# A nanobody against PTS sugar transporter subunit IIB

Target, PTS sugar transporter subunit IIB from Erysipelotrichaceae: MKILLLCCFGVSVDVLKKRMLQQIEEEQLDYTISVSALSEASLTGKDADVILLTPQVRFNLSKIKSLFPEKEVSCIDAQDFKQGNGQAVIAFVKNYLGNKDKK

Starting nanobody, numbered sequentially along the chain: QVQLQESGGGLVQAGGSLRLSCAASERTSDIALMGWFRQAPGREREFLAQITLFKGRTYYAESVKDRTTISRDNAKNTVYLEMNNLNADDTGIYFCAAFSGYTRGKAERFAYWGQGTQVTVSS

Backbone model:
Amino acid sequence: MKILLLCCFGVSVDVLKKRMLQQIEEEQLDYTISVSALSEASLTGKDADVILLTPQVRFNLSKIKSLFPEKEVSCIDAQDFKQGNGQAVIAFVKNYLGNKDKK
Amino acid sequence: QVQLQESGGGLVQAGGSLRLSCAASERTSDIALMGWFRQAPGREREFLAQITLFKGRTYYAESVKDRTTISRDNAKNTVYLEMNNLNADDTGIYFCAAFSGYTRGKAERFAYWGQGTQVTVSS
């Protein structure tokens, strides 16, 4: 399972990414995280199973959904991003994947 | 980019032990899992052991778990592989690998690889 974080230039996702990786380790989920600038989304998104936009690029949500209509494309909650709440973001991804398996 | 360097390979007598080291570059925020694989000539790359970098959780291939220990030194960004009671079948190139996530021994998931270190077991 590959999670892609899309961000804009100059925005650090290092705290959130680290907290997400720590949660992945704790739960032993077969997941990986990659980070890409929004400008590269058409290339980097091809390999992703889940695409998460940081709040700074939320206005691009519809565009990215159009590029990958078969994939989960969502915006990270602004408070979760601000607080580096990796647990909440991983819980969101798990909930999506659980629903996908039922369909 | 994370770079991995193995050391500690060489000639070992049968029944002996080896200790390999893998030093990771200072970009540890890009990885969460490190592991060891090996490859004998004409065979596929074989998973040996892995360790998570936050909690130090280990996972071992069934074939070697009795005689193998993986450990870490987070201060040195280094992971170690110890293997006892070596035999000729343990001869091969030993690779360190790293991953920015979690998986269980799936070589195709690991994104970063060292160049490998040769271990040769003599009788």

All structures and binding effects described here are computed predictions, not measurements, and may be mistaken.

## CDR2 and CDR3 along the helix and strand

The first variant combined F54H and R109Y, and its predicted binding was reduced relative to the starting design. In CDR2, Phe54 had rested on the target's helical Gln22 and Glu25. In CDR3, Arg109 had formed a salt bridge and a hydrogen bond with the target's Asp30. Histidine offers less nonpolar surface and tyrosine has no positive charge, but the variant could not be placed reliably, and either mutation could have been responsible.

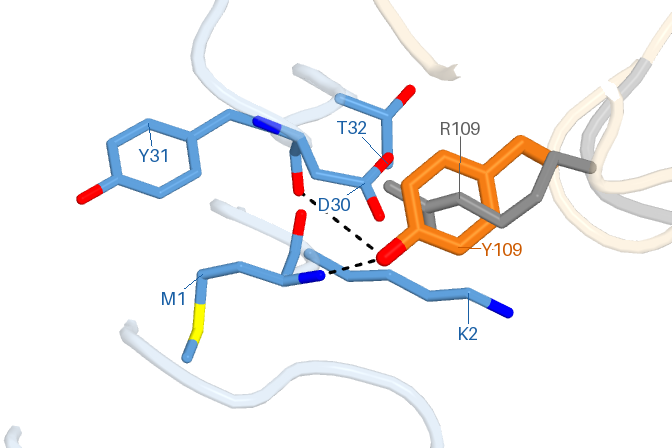
R109Y near target Lys2, Asp30 and Thr32, with the old side chain gray, the new one orange and target residues blue. In every panel, a dashed line is a polar contact in that particular model; the text follows the consensus of the predictions, so the two can differ.

With S100D in CDR3, the nanobody was less likely to bind than the starting design, by the model. Ser100 had hydrogen-bonded to Thr32 and Ile33 in a target strand. Aspartate adds a charge and cannot donate a hydrogen bond as a hydroxyl does, but with no dependable pose the cause remained open.

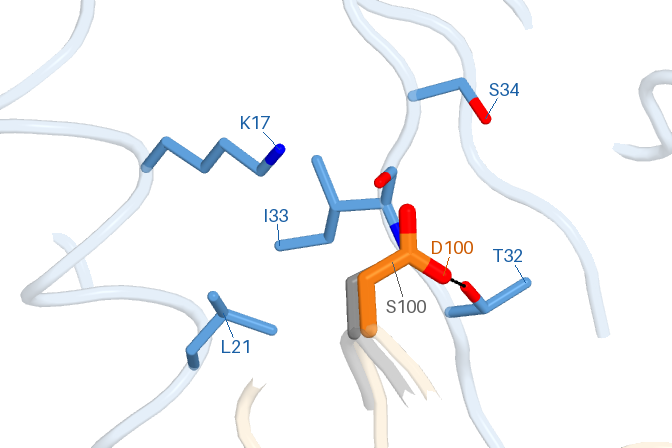
S100D beside target Lys17, Leu21, Thr32 and Ile33.

F54R was far inferior to the starting design by the score. Arginine might seem suited to the target's acidic Glu25 and Glu26, yet no convincing complex emerged. This suggested that the flat phenyl ring, lying against target Gln22 and Glu25, was worth more here than a complementary charge.

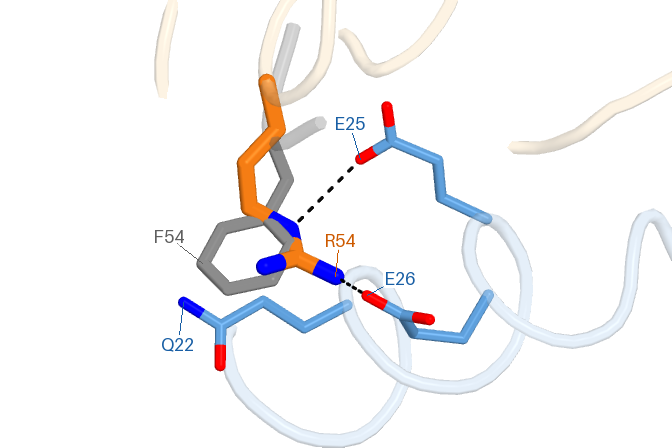
F54R next to target Gln22, Glu25 and Glu26.

## CDR1 at target Leu21

A32S greatly improved predicted binding and became the best design so far. Serine lay against the target's Leu21, as alanine had, and the contact changes came elsewhere. The binder's Arg109 gained packing on target Asp30 and a hydrogen bond to target Thr32, while Ser100 lost a backbone hydrogen bond to that threonine and Arg57 stopped packing on target Glu26. The hydroxyl may have subtly resettled the loops, although these contacts did not explain so large a gain.

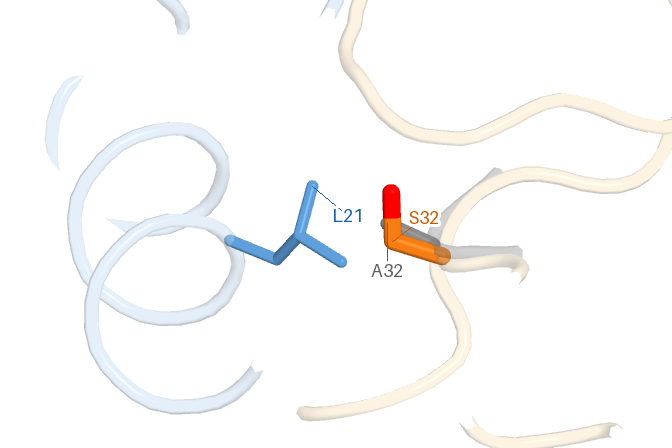
A32S against target Leu21.

## The helix end and the adjoining loop

Adding T52P and Y102D to the A32S design made it much less likely to bind, by the model. In CDR2, Thr52 had packed against target Glu25 and hydrogen-bonded to it. In CDR3, Tyr102 had covered the target's loop residues Gln28 and Leu29 while pairing its backbone with target Tyr31. No reliable pose was found, and the loss of either the threonine hydroxyl or the aromatic ring could have been the reason.

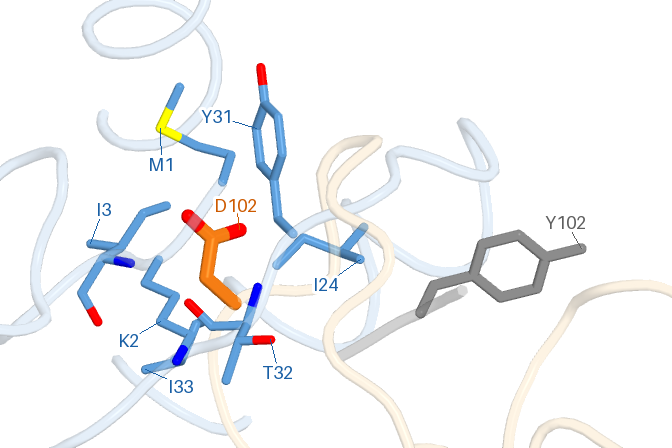
Y102D near target Ile24, Tyr31 and Ile33, with the variant laid onto the earlier design's pose.

T52I with Y102W sharply reduced predicted binding against the same best design. Isoleucine kept threonine's branched shape but could not hydrogen-bond to target Glu25, and tryptophan put a larger ring by target Gln28 and Leu29. The placement was again uncertain. Keeping an aromatic residue at position 102 was evidently not enough when Thr52 also changed.

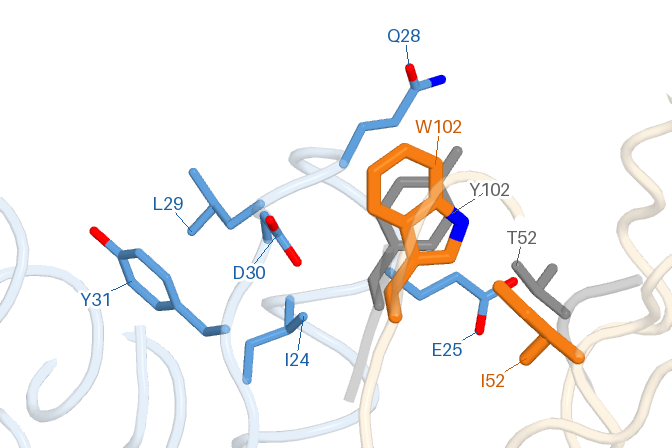
Y102W and T52I with target Ile24, Glu25, Gln28 and Leu29.

The single CDR3 mutation R104Y was far inferior to the A32S design by the score. Arg104 had donated a hydrogen bond to the target's Gln28, and the tyrosine variant had no trustworthy pose. One bond seemed too little to account for this, so arginine's charge near the acidic target, or its influence on loop shape, may also have mattered.

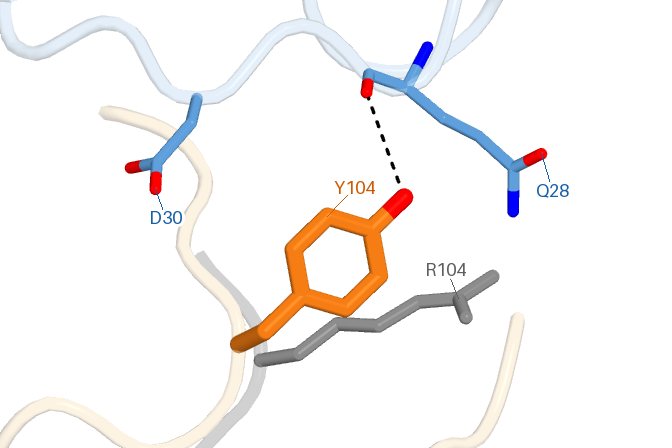
R104Y near target Gln28 and Asp30.

## Between the helix and the strand

S100D, now made on the A32S design, reduced predicted binding by a large margin. Ser100 had packed on target Leu21 and paired its backbone with target Ile33. Aspartate kept the pairing and gained a salt bridge to target Lys17 and hydrogen bonds to target Thr32. However, the Leu21 contact disappeared, as did the packing and hydrogen bond that the binder's Arg109 had gained with A32S. In this setting, the new polar contacts apparently did not repay those losses.

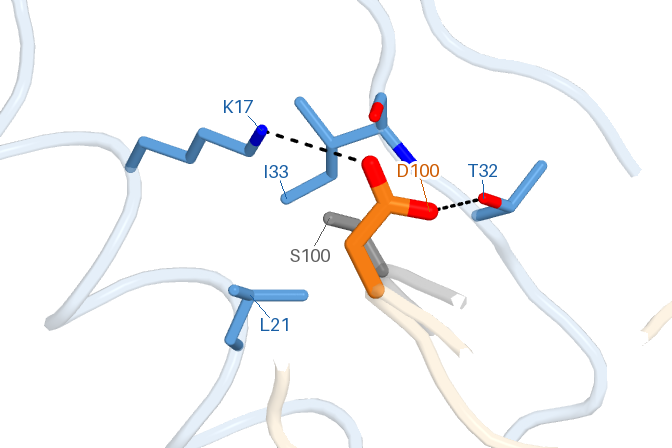
S100D among target Lys17, Leu21, Thr32 and Ile33.

A variant carrying T52G, F54G and Y102Q was far less likely to bind than the A32S design, by the model. In that design, Phe54 spanned Lys18, Leu21, Gln22 and Glu25 of the target helix. The glycines removed this ring and the Thr52 hydroxyl, while glutamine replaced the ring covering target Gln28 and Leu29. No credible pose remained, plausibly because so much contact surface went at once.

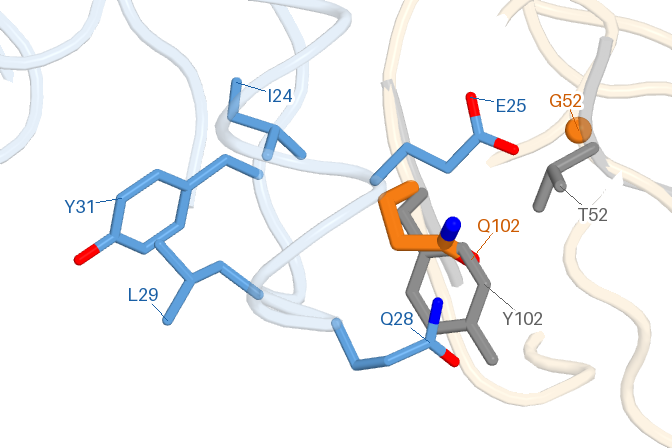
Y102Q and T52G by target Glu25, Gln28, Leu29 and Tyr31.

Predicted binding also fell far below that of the A32S design with S32K and F54K together. The binder's Ser32 and Phe54 had both touched target Leu21. Two long, charged side chains probably suited this nonpolar spot poorly, particularly with target Lys17 and Lys18 close by, but the model gave no firm placement to confirm it.

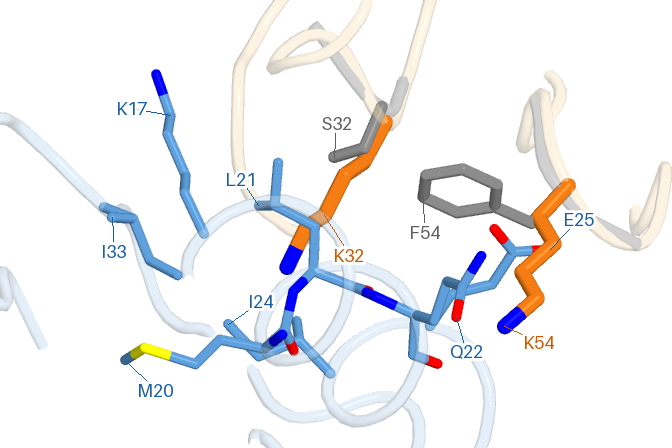
F54K and S32K near target Lys17, Leu21 and Glu25, with the variant laid onto the earlier design's pose.

The combination of L53K, F99L and S100D was superior to the A32S design by the score and became the best design so far. In CDR2, Leu53 had only grazed target Glu25, whereas Lys53 made a backbone hydrogen bond to it. Leu99 retained phenylalanine's packing on target Thr32. Asp100 left target Leu21 to pack and form a salt bridge with target Lys17, still pairing with target Ile33.

Meanwhile, the binder's Asp30 lost its own bridge to Lys17, and Arg109 again lost the contacts gained with A32S. Since S100D alone had been unfavorable, the gain presumably depended on one or both accompanying mutations.

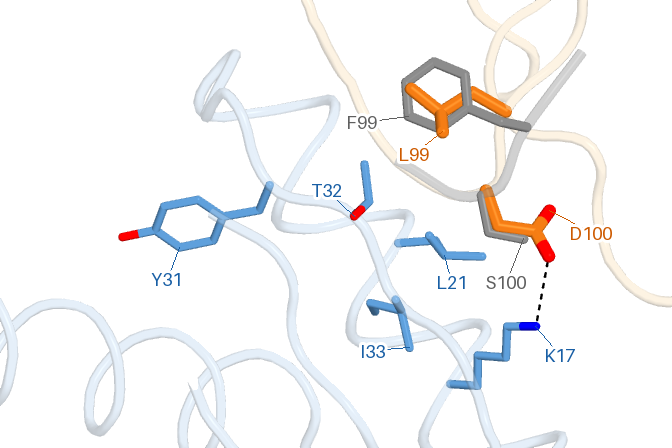
S100D and F99L with target Lys17, Leu21, Thr32 and Ile33.

S32H, L99I and D100N together left predicted binding essentially unchanged, so the L53K, F99L and S100D design stayed in place. His32 kept the contact with target Leu21 and added packing and a hydrogen bond at target Glu25, but Ile99 scarcely reached target Thr32. Asn100 moved to target Leu21, and the binder's Asp30 regained the bridge to target Lys17. The binder's Arg57 lost its hydrogen bond to target Glu26, and Arg109 came near the like-charged target Lys2. Gains and losses seemed to cancel.

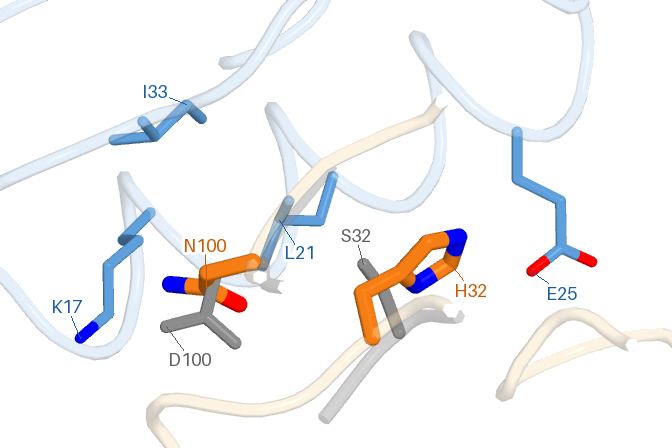
D100N and S32H near target Lys17, Leu21, Glu25 and Ile33.

D100N alone was about as likely to bind as the best design so far, by the model, and was not carried forward. Asparagine preserved the backbone pairing with target Ile33 and exchanged the contacts with target Lys17 for packing on target Leu21. The binder's Asp30 again took over the salt bridge, suggesting that either aspartate could serve this lysine.

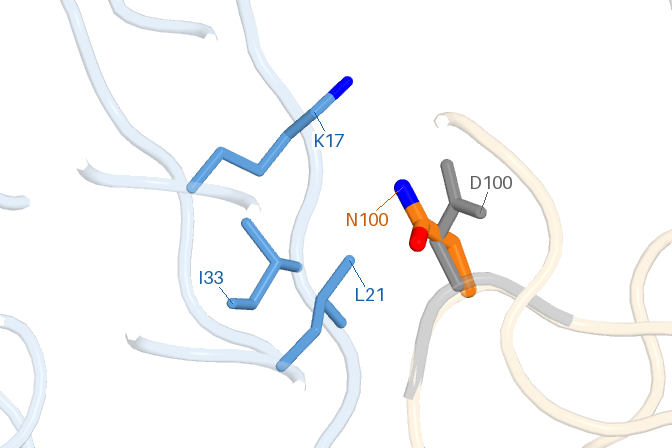
D100N beside target Lys17, Leu21 and Ile33.

## CDR3 near the target's amino terminus

Predicted binding improved with I31F and R109P, and this variant became the best design so far. Neither isoleucine nor phenylalanine at CDR1 position 31 touched the target consistently. Arg109 had bonded to the backbones of target Met1 and Asp30 and formed a salt bridge with the latter, whereas proline merely brushed target Asp30 and Thr32. The neighboring Glu108, however, gained a salt bridge to target Lys2. Proline may have stiffened CDR3 or cleared a positive charge from that lysine's surroundings, but its effect could not be separated from that of I31F.

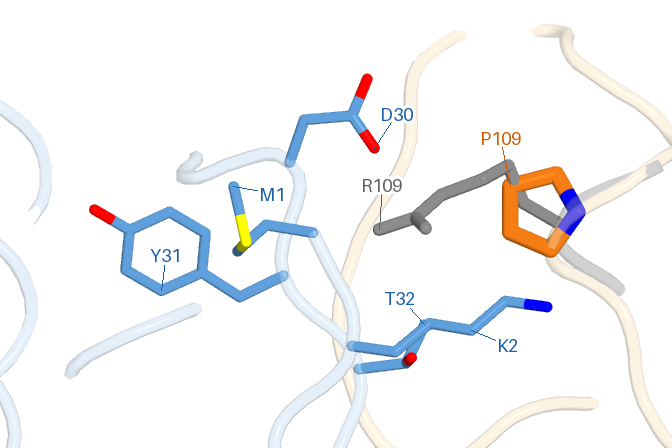
R109P near target Met1, Lys2, Asp30 and Thr32.

## The helix face and its rim

F54S, D100V and R104Y made a variant far inferior by the score to the design carrying I31F and R109P. Serine removed the broad contact of Phe54 with the target helix. Valine could not keep the salt bridge to target Lys17 made by Asp100, which by now also packed on target Leu21. Arg104 had only lightly touched target Gln28, although R104Y had been costly alone. With no reliable pose, the loss could not be divided among the three.

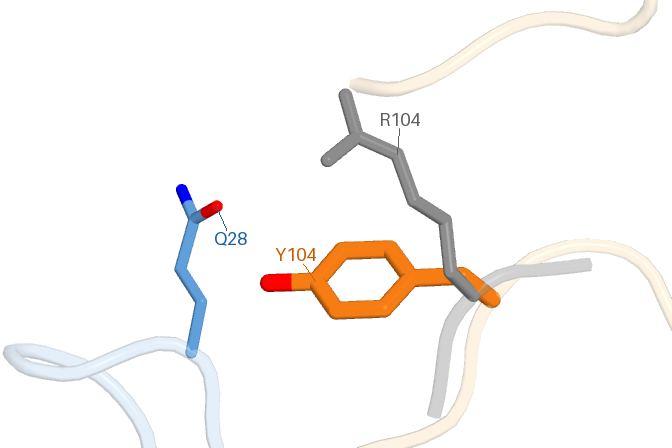
R104Y by target Gln28, with the variant laid onto the earlier design's pose.

T52Y strongly reduced predicted binding relative to the best design so far. Tyrosine still packed on target Glu25 but lost threonine's hydrogen bond to it. Farther away, the binder's Thr103 lost its hydrogen bond to target Asp30, and Glu108 its bridge to target Lys2. The bulky ring probably held its hydroxyl out of position and shifted the nanobody enough to disturb CDR3.

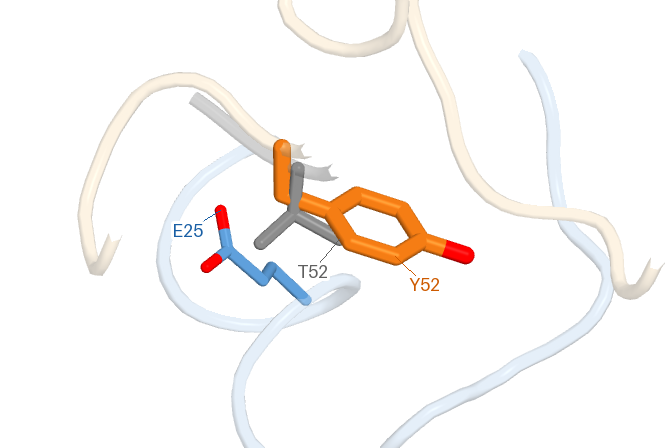
T52Y against target Glu25.

## The interface as a whole

The best design overall carried I31F, A32S, L53K, F99L, S100D and R109P. It was far more likely to bind than the starting design, by the model, and its interface was predicted with confidence.

Final nanobody: QVQLQESGGGLVQAGGSLRLSCAASERTSDFSLMGWFRQAPGREREFLAQITKFKGRTYYAESVKDRTTISRDNAKNTVYLEMNNLNADDTGIYFCAALDGYTRGKAEPFAYWGQGTQVTVSS

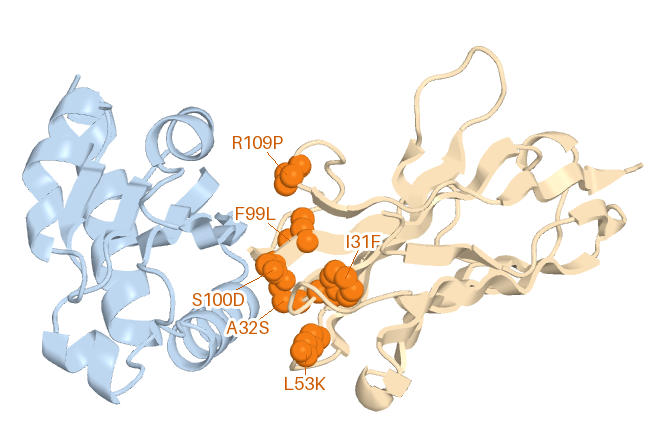
The final complex, with the target pale blue, the binder pale orange and side chains that differ from the start as orange spheres.

Along the target helix, the predictions favor phenylalanine at binder position 54 to cover Lys18, Leu21, Gln22 and Glu25, and a small hydrogen-bond donor, Thr52, at Glu25. The binder's Lys55 and Arg57 complement target Glu25 and Glu26. Serine is favored over alanine at binder position 32, against target Leu21, and histidine was tolerated there in combination.

Along the strand and loop, the predictions favor CDR3 backbone pairing with target Tyr31 and Ile33, with Tyr102 over target Gln28 and Leu29 and Leu99 on target Thr32. Target Lys17 suits an acidic partner at binder position 100 or 30, and target Lys2 one at position 108. The binder's Thr103 and Lys106 serve target Asp30, and Arg109 was dispensable when replaced by proline alongside I31F.

The predictions argue against arginine at binder position 54, tyrosine at 52 or 104, and Asp100 without accompanying changes. Every variant that replaced Thr52, Phe54, Tyr102 or Arg104 fared worse, although Tyr102 was never changed alone.